# Interface edits in a minibinder designed against a Flavobacterium DUF5071 protein

## The starting design and its pose

The starting design was a helical minibinder of 87 residues that presented its second and third helices to the target, a DUF5071 domain-containing protein from Flavobacterium columnare. The effect of each edit was inferred from predictions, so structures and outcomes alike were computed, not measured.

Target sequence: MNKSNLIPKNKEDVEFIKELELQSIEKVKEVIEELLEWMQDGNWPQASLIANYLKPHLNYFEKEIINVLNTNDDMWKYWIMKSLVLNSNEMPSKKILDKISQICYNPTQDEKESEVDIVAYEILNKYTSLPRSSKSEP

Starting binder sequence: QSPEEIRRDKEALLAEIRRLRAEVHELARIAPLGNLEAHRYLAQLEVRFRALLARVEAADPTREMRREVRFLRKRVSRMGAEIEAQL

Predicted starting complex, target first:
């Protein structure tokens, strides 16, 4: 299969989605990293098309998700978390939720400034029982 | 948050938007003329900055406005790196 037809050719290509949508997730394993790279900016039309295709299959590409969350690219993390993890049709894996928990409770300064910690909180609230803070409001 | 702190934060955010718009204009000046995709993207960024400037001028700064400026800064930086690689 010619895998180059499954990813955008440039920032103006939206036709790739027609071929991508025909494939089962197993057949696109080797291009998942490239697809996620097109989600670095949620304002690209390709980003939402790819998110809609990937989000029913979140745990299939758990490793690739965690690789994004381990980068210093706070905008990429924001969009991956908001568009895929928060909107997933399935319970995210323990590895994903552990990484999200790390971001929620011990965010970097960049993650705070980009609201990545806020999205992390939203994800945990949706998929787990968060402890309520009953103490120390300043 | 005193009125002075709000005004100072607003002025800082406006100044950042203006700096980024200036960077977009410089990128448009140096980008190869044949790279039509880059020029269209830079024009799109200018439209986004103009709209954001108007919103920030019209209201007190919000956390969302600051995040939008931060994300636009990253978009300008990425486009700048792509254009510089072509020179």
């Amino acid at each position: 299969m010619n895998k180059s037809n499954l990813i955008p050719k440039n920032k103006e290509d939206v036709e790739f989605i027609k071929e991508l949508e025909l494939q089962s997730i197993e057949k696109v394993k080797e291009v998942i990293e490239e697809l996620l790279e097109w989600m670095q900016d949620g304002n690209w039309p390709q980003a939402s098309l790819i998110a809609n295709y990937l989000k029913p299959h979140l745990n299939y590409f758990e490793k690739e998700i965690i690789n994004v969350l381990n980068t210093n690219d706070d905008m990429w993390k924001y969009w991956i978390m908001k568009s895929l993890v928060l909107n997933s049709n399935e319970m995210p894996s323990k590895k994903i939720l552990d990484k999200i928990s790390q971001i929620c409770y011990n965010p970097t300064q960049d993650e705070k400034e980009s609201e990545v910690d806020i999205v992390a909180y939203e994800i945990l609230n949706k998929y787990t029982s968060l402890p309520r803070s009953s103490k120390s409001e300043p | 948050q005193s009125p002075e702190e709000i005004r100072r934060d607003k002025e800082a955010l406006l100044a950042e938007i203006r700096r980024l718009r200036a960077e977009v204009h410089e990128l448009a000046r140096i980008a190869p003329l044949g790279n039509l995709e880059a020029h269209r993207y830079l024009a799109q960024l200018e439209v986004r900055f103009r709209a954001l400037l108007a919103r920030v001028e019209a209201a007190d700064p919000t956390r969302e406005m600051r995040r939008e400026v931060r994300f636009l800064r990253k978009r300008v930086s990425r486009m700048g790196a792509e254009i510089e690689a072509q020179l």

Binder helix 3 ran along a largely acidic surface. Its R63, R67, R70, K74, R75 and R78 formed salt bridges with target carboxylates, its F71 rested on the target's M75, Y78, W79 and S114, and its E82 paired with target K11. From helix 2, binder E37, R40, Y41 and R48 reached the target's loop residues K11, E12, D41 and N43. Each trial was compared with the parent sequence, the best design up to that point.

## The target's D74 and its N10–E12 loop

The first trial introduced K74F, and predicted binding deteriorated relative to the parent sequence. Binder K74 had formed a salt bridge with target D74 while lying against target M75. The variant had no reliable pose and was set aside. Phenylalanine could suit a methionine neighbour, but it would leave the aspartate without a partner.

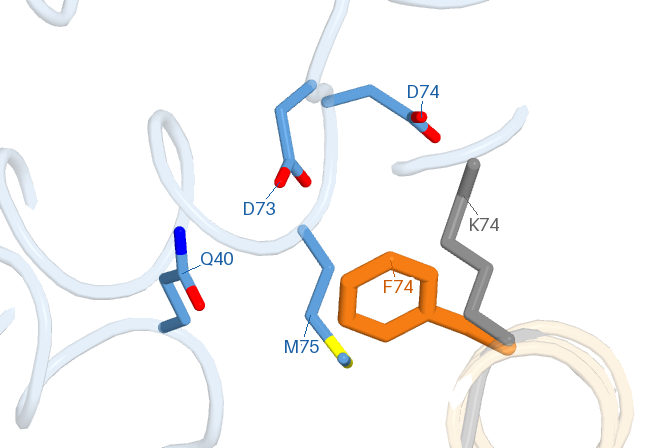
K74F laid onto the earlier pose near target Q40, D73, D74 and M75, with the old side chain gray, the new one orange and target residues blue. Throughout, dashed lines are the polar contacts of just the one model drawn; the text goes by what most predictions agree on, which may be fewer bonds.

Upon E37V, the complex was predicted to form more readily. The glutamate had rested against target K11 and hydrogen-bonded to its backbone, whereas valine packed against target E12. New contacts also joined binder Y41, R75 and M79 to target W44, N43 and K11, respectively. A compact nonpolar group may have let this loop settle more closely against the binder. The edit was carried forward.

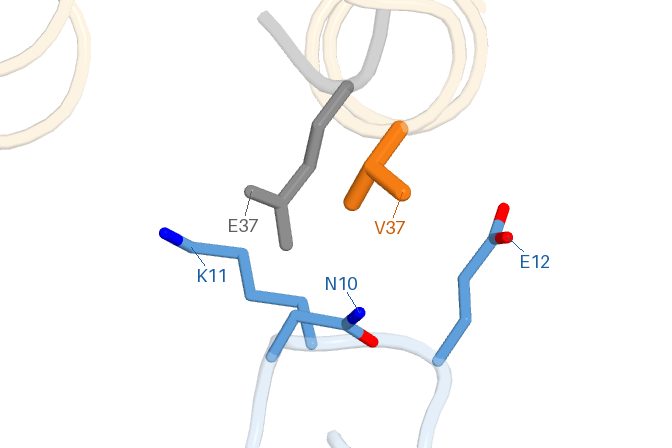
E37V beside target N10, K11 and E12.

Once V37E/F49R/M79E was introduced, the modelled interaction strengthened. The restored binder E37 lay against target N10, position 49 had no persistent target contact before or after, and binder R75 lost its contact with target N43. At binder position 79, packing against target K11 gave way to a salt bridge with it. That charge pair was a plausible benefit, but the trial could not apportion credit. The parent sequence now differed from the start by F49R/M79E.

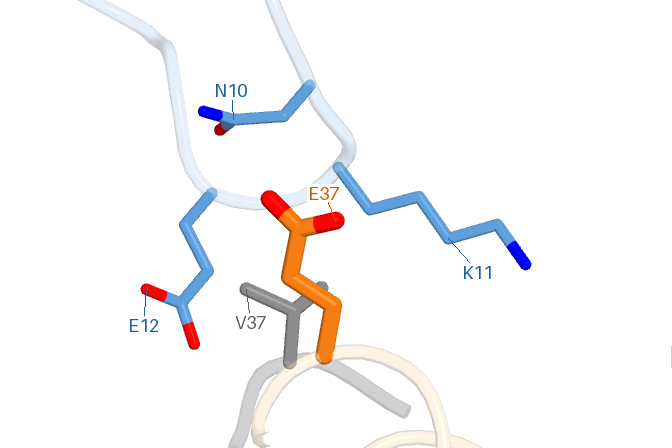
V37E beside target N10, K11 and E12.

## The arginines of helix 3 and the edge of helix 2

With R70S, the binder was predicted to grip the target far worse. Binder R70 had formed salt bridges with target D74, D110 and E113 and a hydrogen bond with S114; serine merely grazed E113 and S114. The pose shifted, bringing binder R21 and H25 to target D41 and W44 while breaking the link between binder R40 and target E12. Serine was probably too short, and lacked the charge, to hold this acidic cluster. It was not retained.

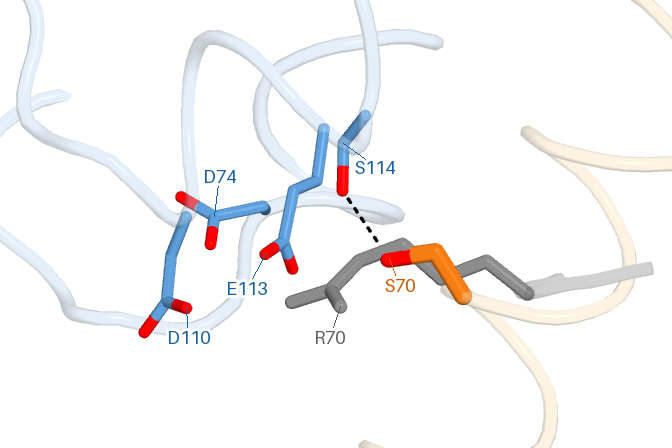
R70S among target D74, D110, E113 and S114.

The R67E mutant looked, in prediction, like a large step backward and was discarded. Binder R67 had lain along target Y78, S114 and E115, forming a salt bridge with E115. No dependable pose emerged for the glutamate, which would have replaced that attraction with repulsion.

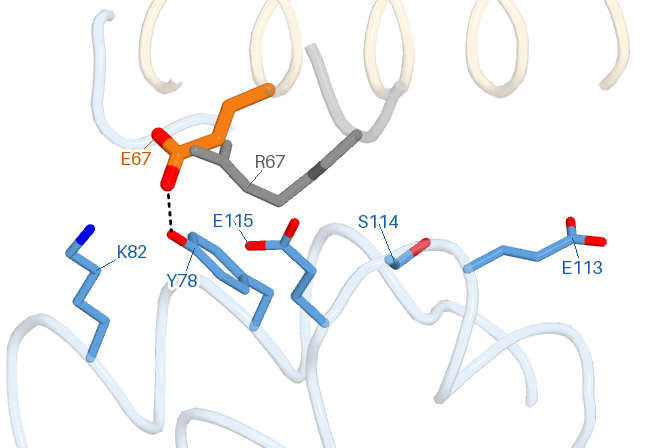
R67E near target Y78, K82, E113, S114 and E115.

For R70Y, predicted binding deteriorated sharply, and the parent sequence stood. The variant could not be placed with confidence. Tyrosine offered bulk and a hydrogen-bonding group but no positive charge for target D74, D110 and E113, suggesting that size could not replace the arginine's chemistry.

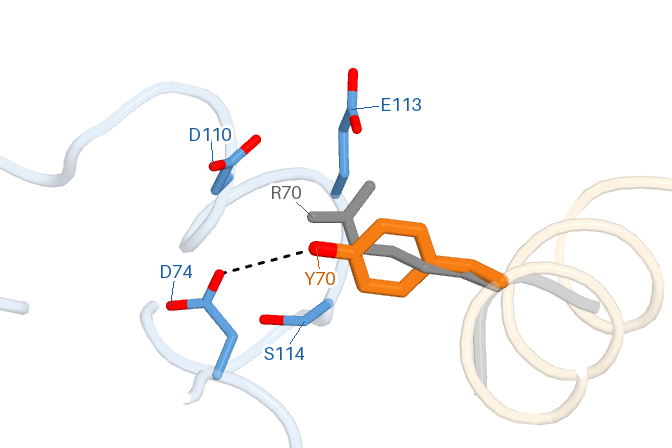
R70Y among target D74, D110, E113 and S114.

Upon E37G, the modelled complex formed about as readily as before, and the edit was not adopted. The glutamate's contact with target N10 gave way to a faint touch on E12. Binder R78 gained packing on target W44, while binder F71 lost it on target W79. The glutamate apparently contributed little on balance, since its side chain could be removed at no evident cost.

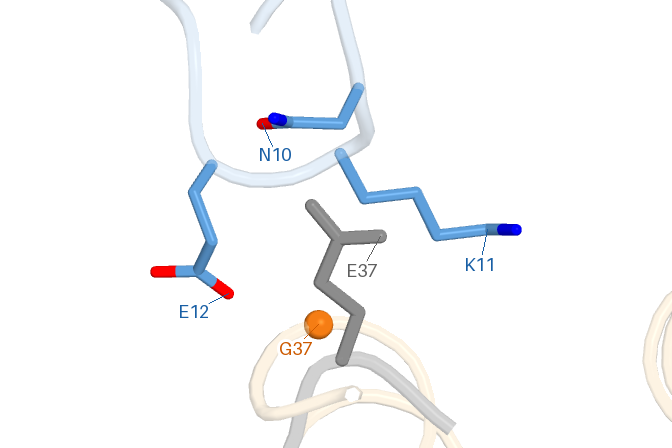
E37G beside target N10, K11 and E12.

Once R63K was introduced, the predicted interaction weakened greatly, so arginine was kept. Binder R63 had hydrogen-bonded to the backbone of target K112, packed against E115 and I118, and formed a salt bridge with D117. Lysine only brushed E115 and I118. Because the charge was unchanged, the loss pointed to arginine's longer reach and its flat guanidinium group, which can engage a backbone carbonyl and a carboxylate at once.

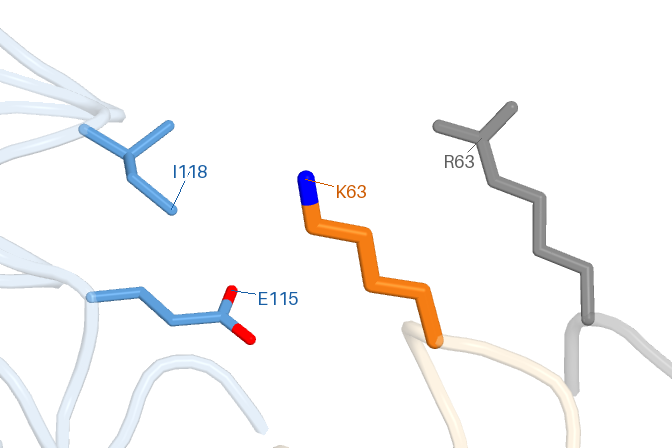
R63K near target E115 and I118, with the old binder laid onto the new pose.

## The target's M75–W79 patch and its acidic border

With F71S, the binder's predicted grip was far worse, and the edit was dropped. The ring of binder F71 had sat against target M75, Y78, W79 and S114, whereas the serine variant found no trustworthy pose. A small polar side chain would leave this mostly hydrophobic patch uncovered.

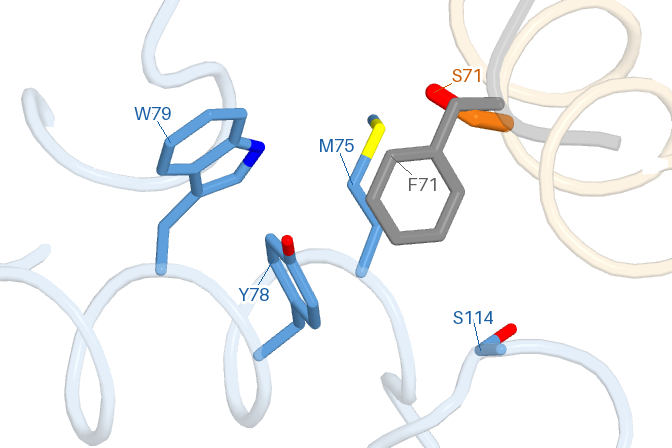
F71S laid onto the earlier pose, near target M75, Y78, W79 and S114.

The F71V mutant looked like a major step backward in the model. It too lacked a reliable pose and was not kept. Valine preserved nonpolar character, but probably could not span the patch from target M75 to Y78 and W79 as the ring had. Its branching near the backbone is also less favorable in a helix.

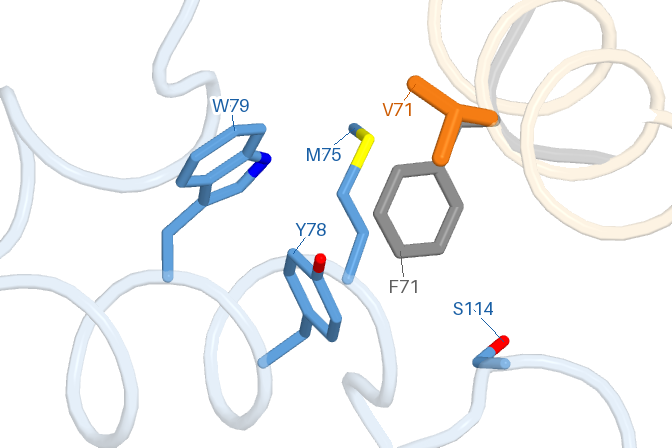
F71V laid onto the earlier pose, near target M75, Y78, W79 and S114.

For R70K, computed binding fell far below that of the parent sequence, which remained in place. Although lysine kept the positive charge, no convincing pose was obtained. Taken with the serine and tyrosine results, this suggested that target D74, D110, E113 and S114 called for the guanidinium group, which can donate hydrogen bonds in several directions.

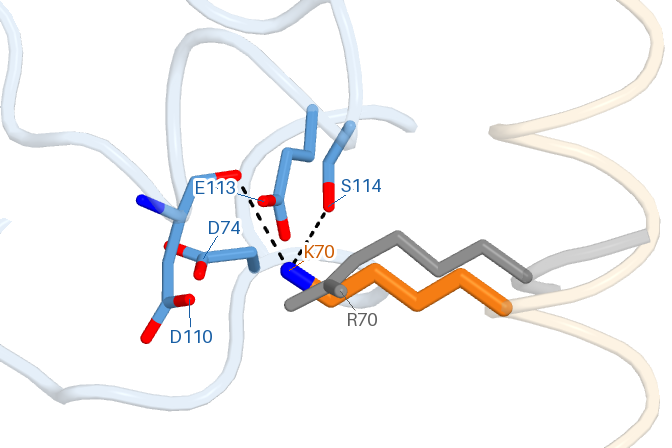
R70K among target D74, D110, E113 and S114.

Upon R67Y, the complex was predicted to form much less readily. The variant had no settled pose and was rejected. A ring might in principle have stacked on target Y78, but it could not replace the salt bridge to target E115. Both substitutions tried here had removed a long, positively charged side chain, the likeliest common cause.

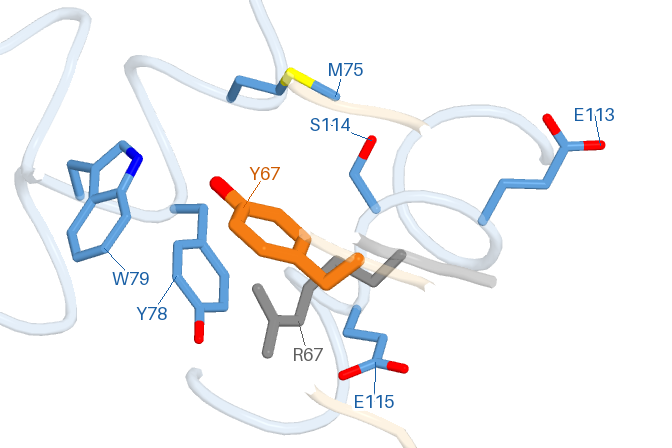
R67Y near target M75, Y78, W79, E113, S114 and E115.

## Helix 2 and the C-terminal part of helix 3

Once E37V was introduced into the F49R/M79E parent sequence, the predicted interaction strengthened greatly. Glutamate had packed against target N10 alone, while valine reached both N10 and E12. Binder R78 also gained contact with target W44, although it had done so with glycine to no net benefit. Since glycine had also removed the negative charge, valine's own packing was the likelier explanation. The result further implied that the earlier V37E/F49R/M79E gain had come from position 49, position 79 or both. Valine was carried forward.

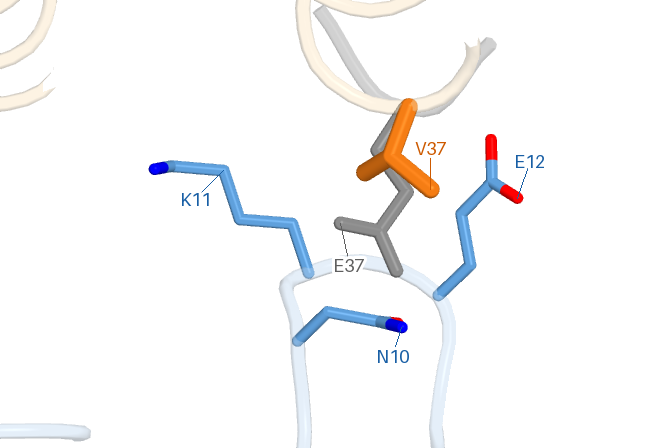
E37V in the F49R/M79E background, beside target N10, K11 and E12.

With K74F in this new background, the binder was predicted to grip far worse, and lysine was retained. Binder K74 had packed against target D74 and M75 and formed a salt bridge with the former. The phenylalanine variant again had no credible pose, so the gains elsewhere had apparently not made that charge pair dispensable.

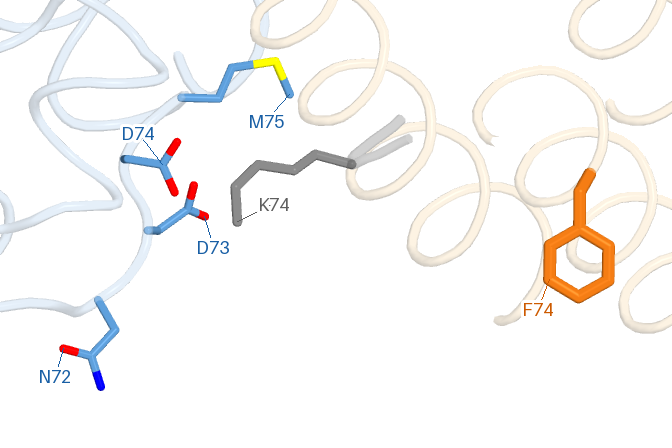
K74F laid onto the earlier pose, near target N72, D73, D74 and M75.

The R66L/R78P/E82Q mutant looked like a large computed step backward and was abandoned without a reliable pose. Binder R66 had scarcely met target E113, but binder R78 had hydrogen-bonded to target Q40, packed on Q40 and W44, and paired with D73. Binder E82 had formed a salt bridge with target K11, which neutral glutamine could not. Proline would both remove the arginine's contacts and disturb the helix, making it a natural suspect, though no edit was isolated.

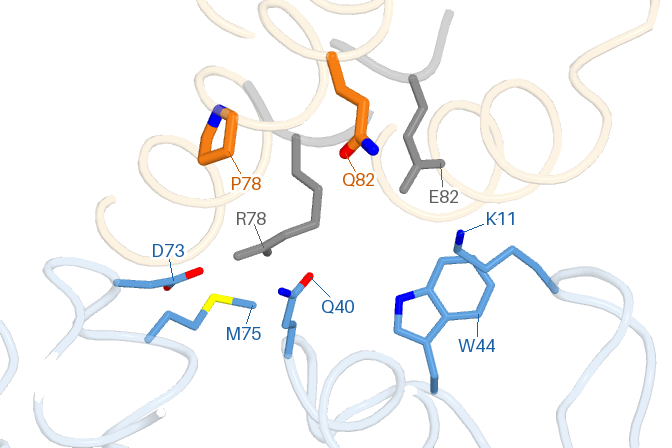
R78P and E82Q near target K11, Q40, W44, D73 and M75.

For R49L, predicted binding improved, and the edit joined the parent sequence. Neither side chain at this helix 2 position made a lasting target contact, so direct contacts did not explain the gain. Elsewhere, binder R48 acquired a salt bridge with target D41, binder R67 a hydrogen bond to target Y78, and binder R75 one to the backbone of target Q40, while binder R78 left target W44. Leucine may have acted indirectly, through the packing of the binder's own helices.

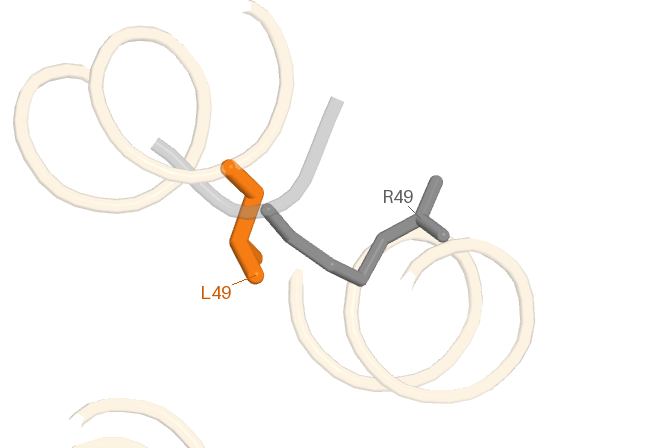
R49L, with no target residue close enough to be drawn.

## Around the target's D41 and Y78

Upon F71Y/R75K/E79A, the modelled complex formed far less readily; the variant had no dependable pose and was not pursued. Tyrosine added a hydroxyl to the ring that had covered the target's hydrophobic patch. Lysine replaced binder R75, which had paired with target D41, hydrogen-bonded to the Q40 backbone and packed on W44 and M75. Alanine removed the salt bridge from binder E79 to target K11. Any of these could have contributed.

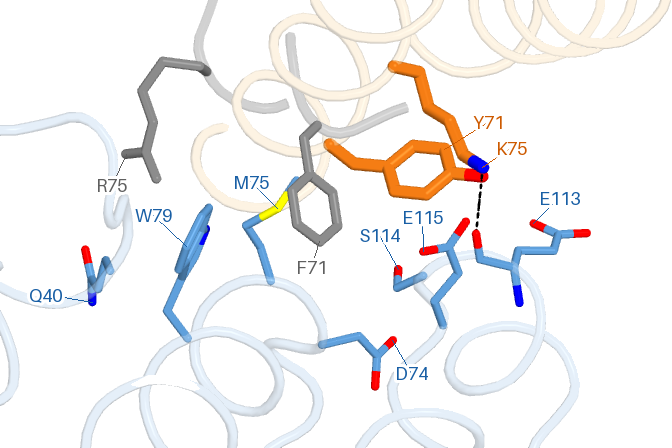
F71Y and R75K near target Q40, D74, M75, W79, E113, S114 and E115.

Once R48F was introduced, the computed interaction weakened substantially, and the parent sequence was kept. Binder R48 had formed a salt bridge with target D41 and lain against N43, whereas phenylalanine made no stable target contact. Binder V37 and R40 also lost target E12, and binder Y41 lost target K11. The arginine therefore seemed to help hold helix 2 against these polar loops.

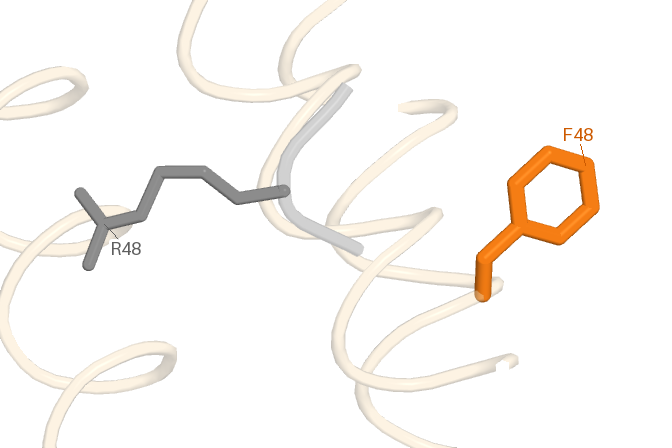
R48F with the old binder laid onto the new pose and no target residue near enough to be drawn.

With R48Y/R67W/F71V, the predicted grip was far worse, and the variant, which could not be reliably placed, was discarded. The edits removed the salt bridges from binder R48 to target D41 and from binder R67 to target E115, along with the ring on the hydrophobic patch. F71V alone had been very costly in an earlier parent sequence, so the separate effects of the two new aromatic residues remained unknown.

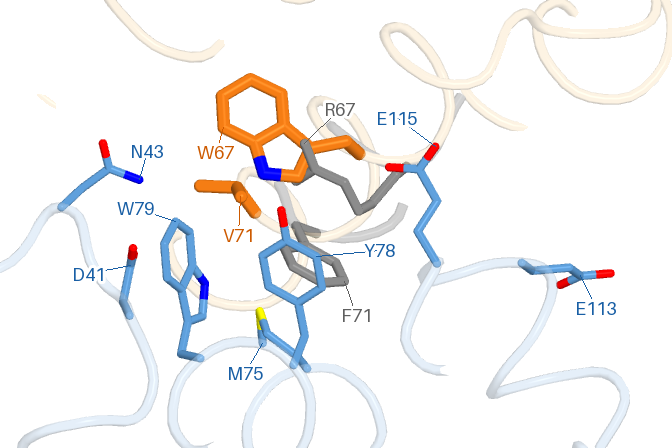
R67W and F71V laid onto the earlier pose, near target D41, N43, M75, Y78, W79, E113 and E115.

## The resulting complex

The best design overall carried E37V/F49L/M79E relative to the start. It was predicted to bind far better than the starting design, with a confidently modelled interface.

Final binder sequence: QSPEEIRRDKEALLAEIRRLRAEVHELARIAPLGNLVAHRYLAQLEVRLRALLARVEAADPTREMRREVRFLRKRVSREGAEIEAQL

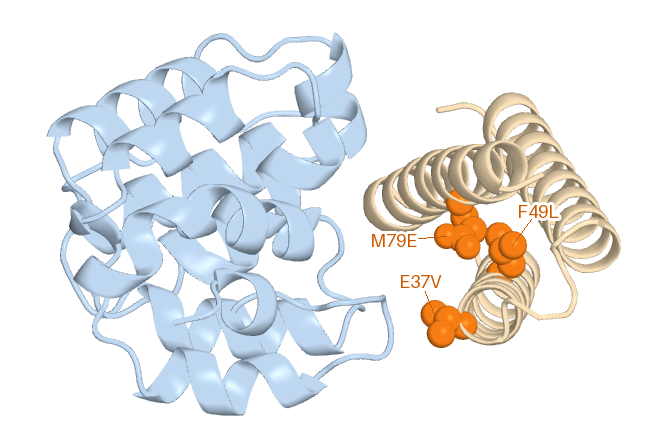
The whole final complex, with the target pale blue, the binder pale orange and side chains that differ from the start shown as orange spheres.

## What the target wants from a binder

The predictions favored an aromatic anchor surrounded by long, positively charged side chains on helix 3. Binder F71 covered target M75, Y78 and W79. Binder R70 served the target's D74/D110/E113 cluster, R63 reached target D117 and the K112 backbone, R67 paired with target E115, and K74 with target D74. On helix 2, binder R48 engaged target D41 and N43. Binder R75 and R78 added salt bridges to target D41 and D73, but were changed only in combinations.

At the periphery, the predictions favored a small nonpolar valine at binder position 37, against the target's N10–E12 loop, and leucine over arginine at position 49, away from the target. Glutamates at binder positions 79 and 82 complemented target K11, although neither was tested alone.

The predictions argued against shrinking binder F71, reversing the charge at position 67, and replacing the basic residues at 48, 67, 70 or 74 with aromatic ones. Even lysine was a poor substitute at positions 63 and 70, where the modelled interface appeared to need arginine's shape as well as its charge.